# Shaping a minibinder against a streptococcal DUF1934 protein

Our target was a DUF1934 domain-containing protein from Streptococcus. Its binding site combined largely hydrophobic strands with neighbouring loops, some of them acidic.

Target sequence: MDIHLRNEIDLDGQIEVVDQQFQVEVKEKDGNLYLIYSNDEAEKVVIKCDEEELVMTRFSTPKSIMRFISGKEAIVTIPTPLGIQHFVTDTKRYQLNRSDQSVQLQYELKGLENQQLFASYDLEISWK

Starting binder: NEENEYYTEEDVKELTKQIKKKLKKYIVLMVAIQFSPKANKKARKLYDEITVIAKKLERAANQ

In silico complex, binder last:
């Protein structure tokens, strides 16, 4: 079974597409769906989701977490060559379709302190 | 000087503009690709370019 992650990114009117595919293990427990795969760095990634939110955890050193909450903001921390920086993901649309085995996410990346819009994202996750 | 280690004020302004633009693009991509620059060639290139510019700005500050 494969997971496909396609993220369409709008940065200042320029469209970029990031498209990734991995072998995935799918589990369900207590109403949560778990998608488990290894990335190109051989790190484990766990996506935990339900109808209200999705949490993506990358088991790097240190661990990296991104949270998307339907209709809400969440803090995200980004390591850069110039140090760690903090942003906000503002999730505009979130839909888990269990029968189609897909998640649709529309979100914005904003600066934490200044609320400056950095980019808009249209992320589709599918597993088949 | 082979590498032109002396940097003018105008050089520093230009390098600062470049690093800011590249850092923004890098951050935007990192949110999209789970913080793994090796998973995206463009993110890896930006990481390297930011590092080079950061070293130039450090040299300029110490001249």
């Amino acid at each position: 079974m494969d997971i496909h992650l396609r993220n369409e990114i709008d940065l200042d009117g320029q469209i970029e597409v990031v498209d990734q595919q991995f072998q995935v293990e799918v589990k369900e427990k207590d109403g949560n769906l778990y998608l488990i795969y290894s990335n190109d760095e051989a790190e484990k990634v766990v996506i935990k989701c339900d109808e209200e939110e999705l949490v993506m955890t990358r088991f790097s050193t240190p661990k990296s977490i991104m949270r998307f909450i339907s209709g809400k903001e969440a803090i995200v921390t980004i390591p850069t060559p110039l140090g760690i920086q903090h942003f906000v993901t503002d999730t505009k649309r979130y839909q888990l379709n269990r029968s189609d085995q897909s998640v649709q996410l529309q979100y914005e990346l904003k600066g934490l302190e200044n609320q400056q819009l950095f980019a808009s994202y249209d992320l589709e996750i599918s597993w088949k | 000087n082979e590498e032109n280690e002396y940097y003018t004020e105008e050089d520093v302004k230009e390098l600062t503009k470049q690093i800011k633009k590249k850092l923004k693009k890098y951050i935007v991509l990192m949110v999209a690709i789970q913080f793994s620059p090796k998973a995206n060639k463009k993110a890896r290139k930006l990481y390297d370019e930011i590092t080079v510019i950061a070293k130039k700005l450090e040299r300029a500050a110490n001249q």

This 63-residue minibinder met the site with two helices and their connecting loop, and began as the current lead. Every mutation was in the binder, and each mutant was compared with the current lead. Nothing was measured: structures and binding effects alike were computed.

## 1. K24R and K38R

With K24R and K38R, predicted engagement remained steady. In the first helix, R24 kept lysine's contacts with target L11, F118 and D12, adding a hydrogen bond to the F118 backbone. In the second, R38 let go of target E41. Neither mutation was kept.

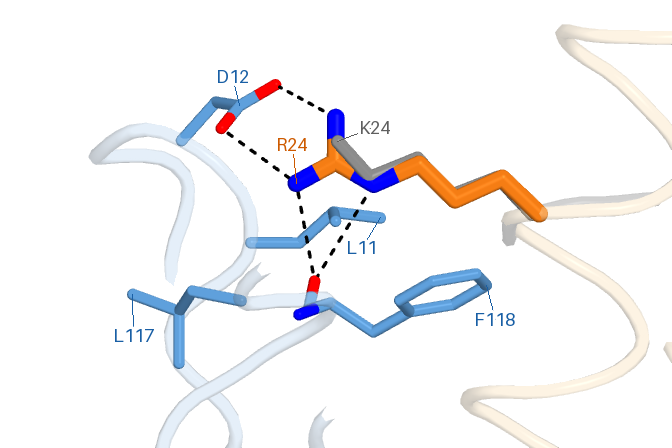
K24R beside target L11, D12 and F118, with the old side chain gray, the new orange and target residues blue. Each close-up shows one of several predicted models, with close polar atoms joined by dashes; a bond that most other predictions lack is treated as absent in the text.

## 2. I27R and K42R

Predicted binding with I27R and K42R worsened sharply, and the binder could not be placed reliably. I27 had rested against target T80, F87 and F118, while K42 formed a salt bridge with target E16. Burying a charge at 27 seemed the likelier problem, though neither mutation was tried alone.

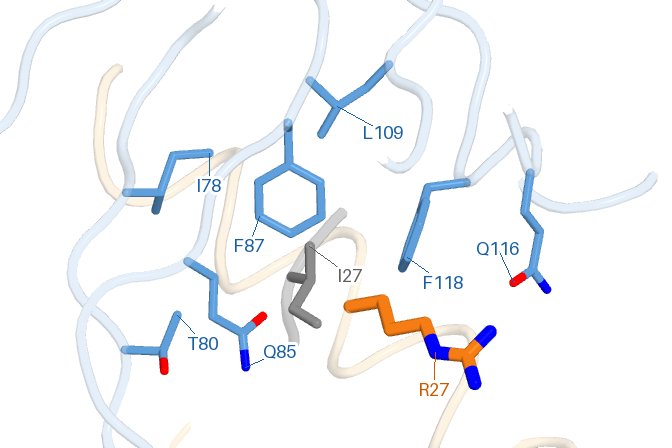
I27R near target T80, F87 and F118.

## 3. T51A

T51A was flagged as possibly neutral for predicted affinity. Threonine and alanine both merely grazed target P81 from the second helix, so there was presumably little to lose.

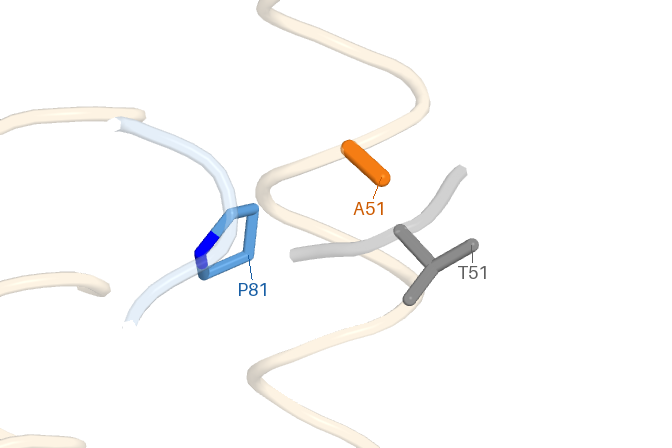
T51A near target P81.

## 4. S36L

The S36L mutant's predicted engagement stayed level. The loop serine had only brushed target E41, whereas leucine lay against target N7, V18 and Q20. The added contact brought no evident benefit, and serine stayed.

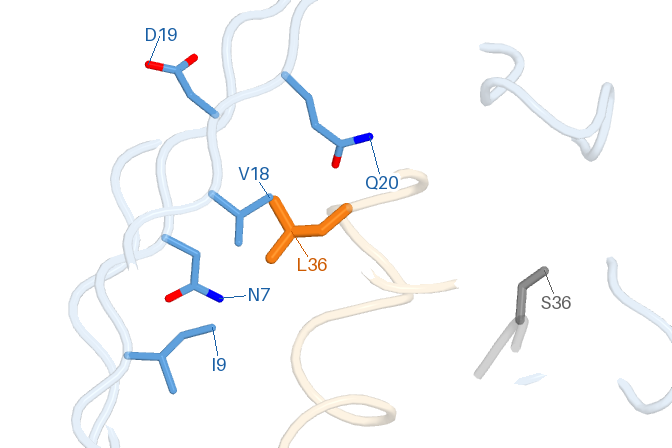
S36L near target N7, V18 and Q20, with the old binder overlaid on the new pose.

## 5. Q34N

Predicted binding with Q34N held. The shorter loop amide kept its contact with target M56 and backbone hydrogen bond to R58, traded a hydrogen bond to target Y37 for one to S64, and reached M66. It looked like an even exchange.

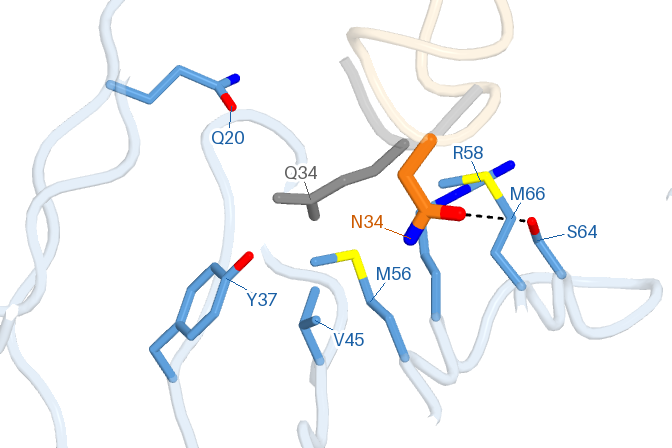
Q34N among target Y37, M56, R58 and S64.

## 6. N40H

N40H registered as possibly neutral for predicted affinity. Asparagine, early in the second helix, had skimmed target V18; histidine leaned on target E41, and the pose shifted. Binder V31 gained a backbone hydrogen bond to target Y107, but other packing was lost. The starting design remained the current lead.

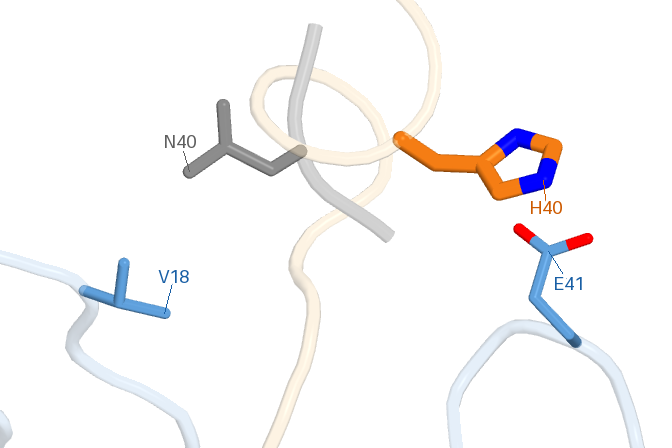
N40H near target V18 and E41.

## 7. L23I

With L23I, predicted engagement faded. This first-helix side chain moved from target T80 to L82, and farther away binder Q34 lost its backbone hydrogen bond to target R58. Isoleucine branches closer to the backbone than leucine, which may have unsettled the helix's fit.

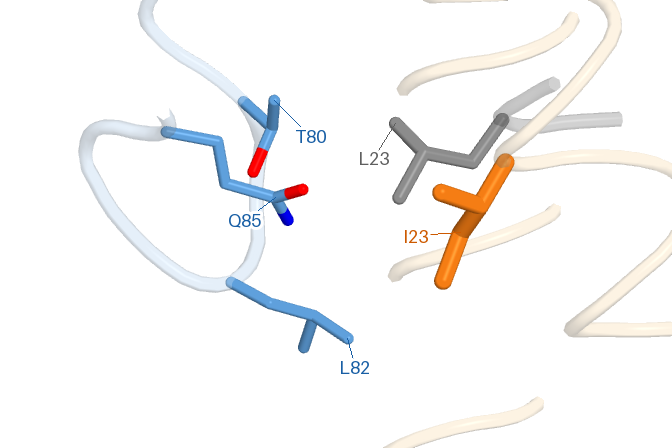
L23I near target T80 and L82.

## 8. L23Y and V28K

Predicted binding with L23Y and V28K fell steeply, leaving no trustworthy pose. L23 had touched target T80, while V28 nestled against target F118, A119 and Y121. A bulky ring at 23 or a charge in that hydrophobic patch could each have been responsible.

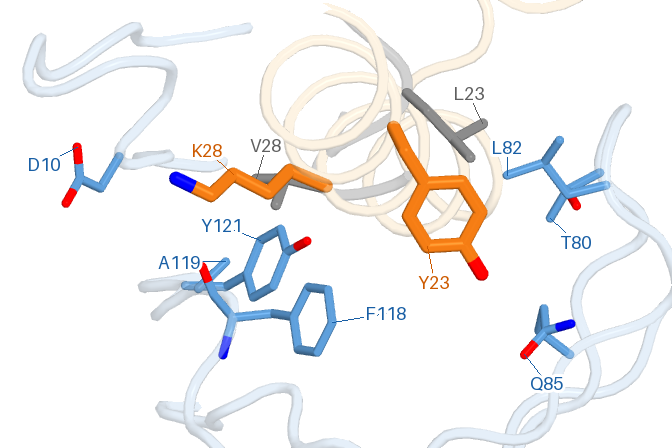
L23Y and V28K near target T80, F118, A119 and Y121.

## 9. T51R

The flag on T51R was possibly no change in predicted affinity. Arginine, like threonine and alanine, hardly reached target P81, suggesting a tolerant position at the rim.

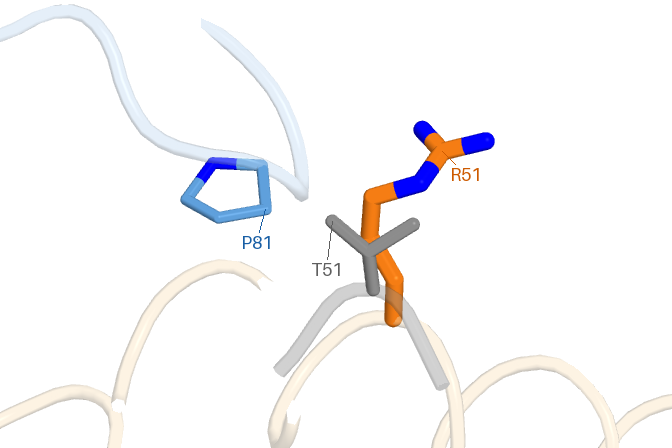
T51R beside target P81.

## 10. I27A and N40F

With I27A and N40F, predicted engagement strengthened, and this mutant became the current lead. Alanine kept only target F87 of isoleucine's partners, while phenylalanine left target V18 for E41. The pose shifted, bringing binder L23, Y26 and V28 against target L82, I78 and L11 respectively. A smaller residue at 27 may have let the helix resettle, but histidine at 40 had also moved the pose, so the credit could not be divided.

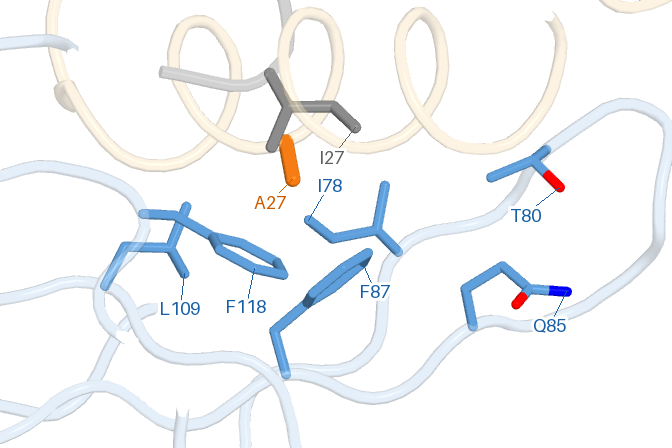
I27A near target T80, F87 and F118.

## 11. Q34P

Predicted binding with Q34P improved, and proline joined the current lead. In the shifted pose, glutamine had hydrogen-bonded to the backbone of target L5 and V18. Proline instead packed against target L5, V18 and Q20, and the backbone hydrogen bond to target N7 passed from binder A32 to I33. Proline's ring restricts the backbone, and may have held the loop in a suitable shape.

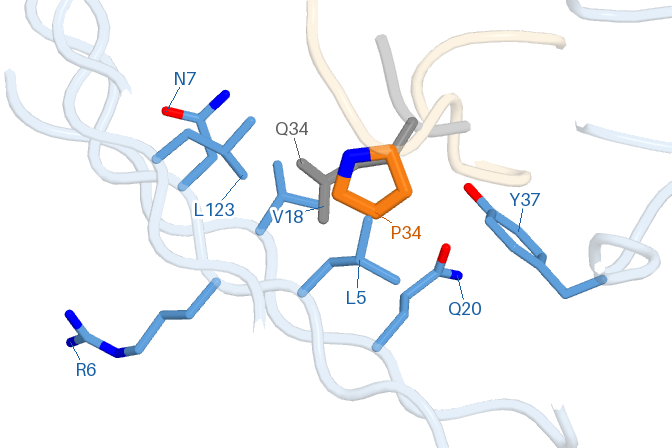
Q34P among target L5, N7, V18 and Q20.

## 12. I19G

I19G was flagged as a possible gain in predicted affinity, and was carried forward. Glycine all but gave up isoleucine's contact with target L82, yet binder I50 gained that partner, A54 reached target P81, and L23 reached target Q85. Removing bulk from the first helix perhaps let this target loop settle between the helices.

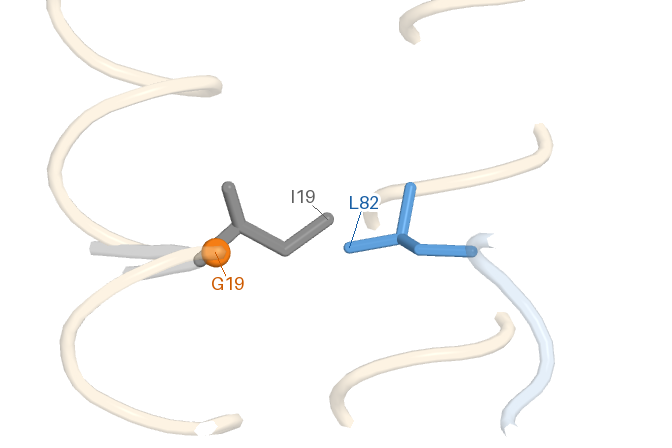
I19G beside target L82.

## 13. F40E and I50P

With F40E and I50P, predicted engagement dropped severely, and no dependable pose emerged. F40 had lain against target E41, and I50 against target P81 and L82. Glutamate could have repelled the acidic E41, and proline could have broken the second helix; the pairing left the cause open.

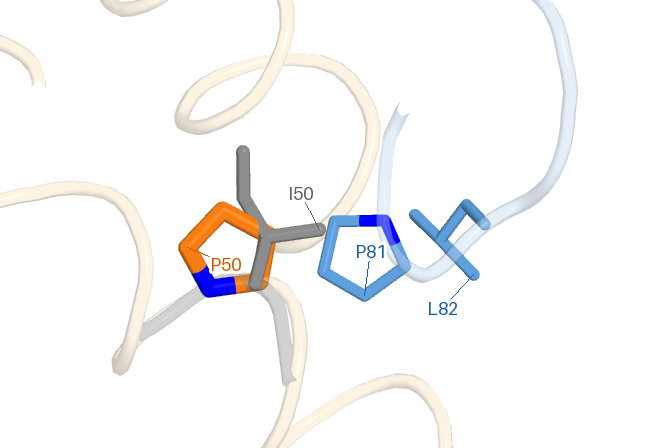
I50P near target P81 and L82, with the mutant overlaid on the earlier pose.

## 14. Y47M

Predicted binding with Y47M worsened. Methionine kept tyrosine's contact with target P81 and added T80, which binder Y26 lost. Aromatic rings pack well against proline, and a flexible chain was perhaps a poor substitute here in the second helix.

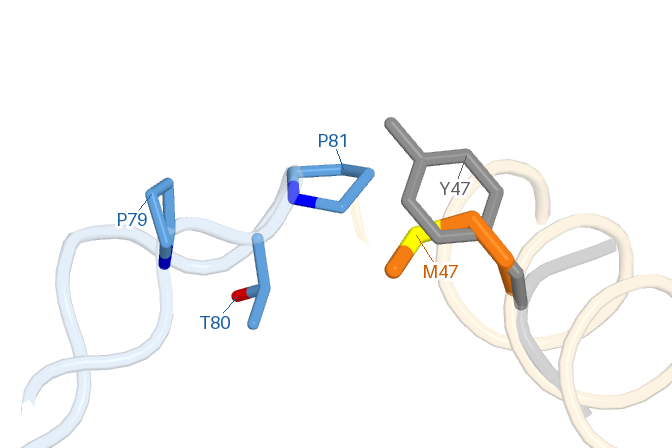
Y47M near target T80 and P81.

## 15. P34I

P34I raised a flag for a possible loss of predicted affinity. Isoleucine still touched target L5 and V18, exchanging Q20 for R6 and N7. But the hydrogen bond to N7 slipped back to binder A32, and binder K38 lost its salt bridge with target E16, suggesting a rearranged loop.

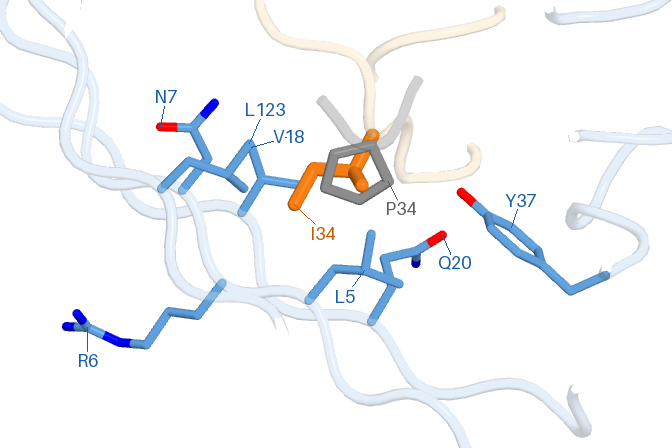
P34I among target L5, R6, N7 and V18.

## 16. S36V

The S36V mutant's predicted engagement fell dramatically. Serine had grazed target V18 and Q20; valine pressed against V18, and binder K38 again lost its salt bridge to target E16. These contacts did not explain so large a drop. Leucine had been tolerated here, though before the pose shifted.

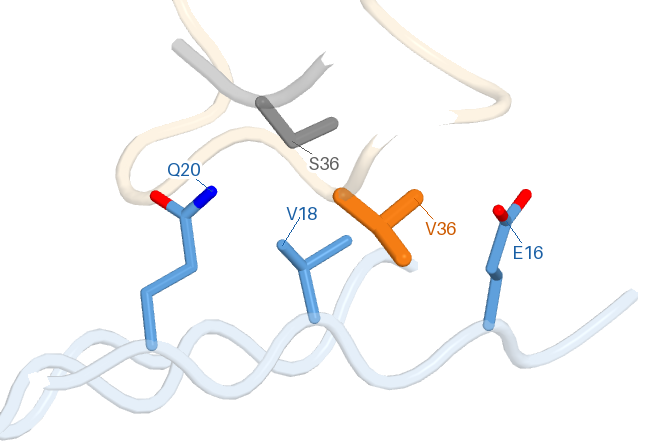
S36V near target E16, V18 and Q20.

## 17. P34L

Predicted binding with P34L weakened. Leucine touched target N7 and V18 but gave up L5 and Q20, with the same hydrogen-bond switch and salt-bridge loss as isoleucine. Both results suggested that proline offered shape rather than hydrophobicity alone.

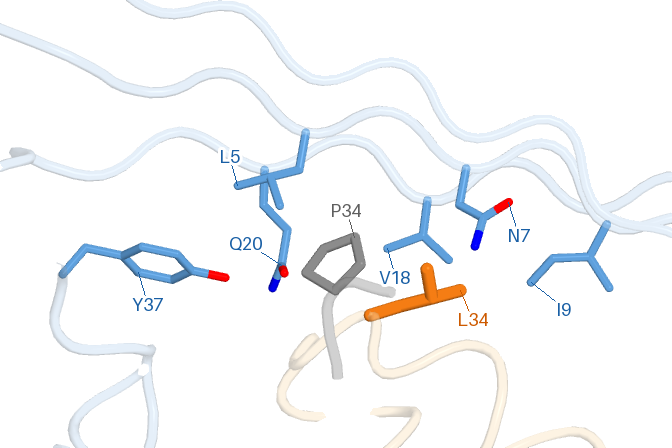
P34L among target L5, N7, V18 and Q20.

## 18. A54I

A54I was marked as a possible loss in predicted affinity. Like alanine, isoleucine met target P81 and L82 from the second helix, but binder L23 and I50 both lost L82, and L23 also lost target Q85. The extra bulk probably crowded the target loop away.

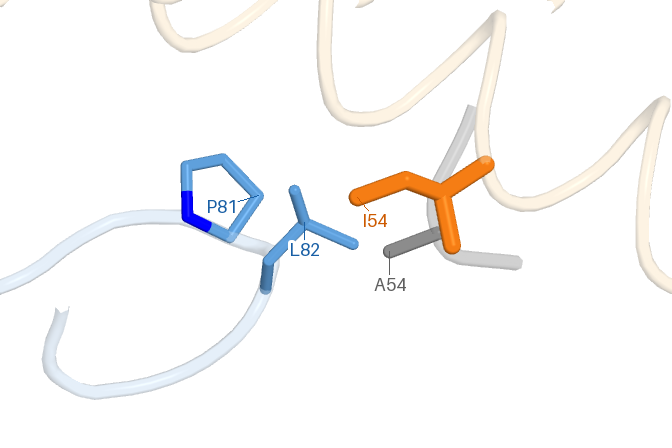
A54I beside target P81 and L82.

## 19. A27Q and F40Y

With A27Q and F40Y, predicted engagement declined steeply. Glutamine kept target F87 and hydrogen-bonded to Q85, while tyrosine stayed on target E41. However, binder L23 lost target L82 and Q85, and binder Y26 lost target I78. A longer, polar residue at 27 may have displaced the helix, although F40Y could have contributed.

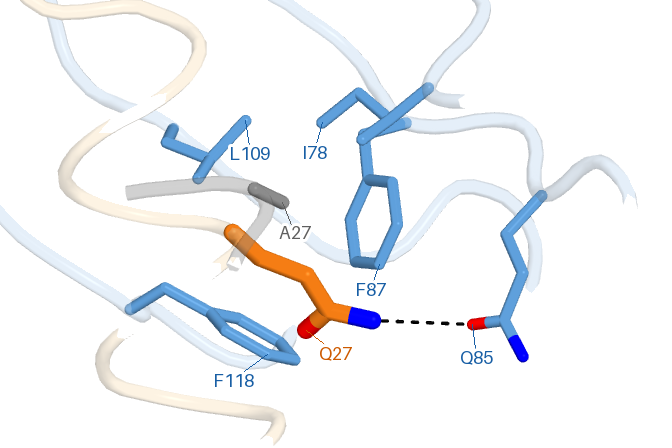
A27Q near target I78, Q85 and F87.

## What the predictions favored

The best design carried I19G, I27A, Q34P and N40F. Its predicted binding was far better than at the start, and its interface was modelled with confidence.

Final binder: NEENEYYTEEDVKELTKQGKKKLKKYAVLMVAIPFSPKAFKKARKLYDEITVIAKKLERAANQ

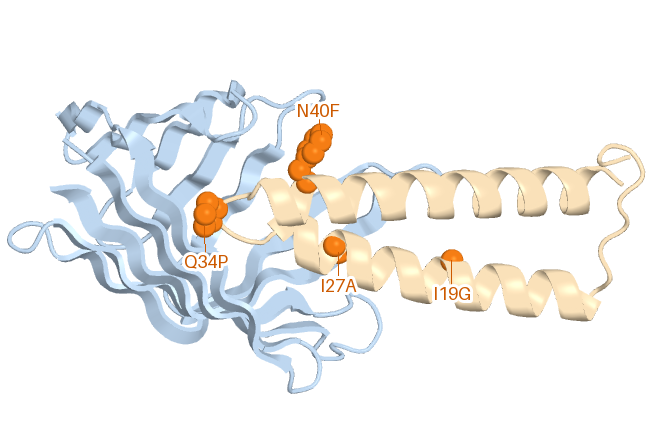
The final complex, with the target pale blue, the binder pale orange and mutated side chains as orange spheres.

The predictions favored a hydrophobic core, with binder V28, V31 and I33 covering target L11, L109, Y121, M66 and F68, and forming backbone hydrogen bonds to target Y121, Y107 and N7. Alanine at binder position 27 faced target F87, while phenylalanine at 40 met target E41, though those two mutations arrived together. In the binder's loop, proline was preferred at 34 and serine over valine at 36, and nearby K38 and K42 paired with target E16.

Around the target's T80 to L82 loop, the predictions favored leucine at binder position 23, tyrosine at 47 and small residues at 19 and 54, with I50 alongside and latitude at 51. They argued against extra bulk at 54 and replacing P34 with isoleucine or leucine. More tentatively, since these came in pairs, they disfavored long polar or charged residues at 27 and 28, an acid at 40 and proline at 50.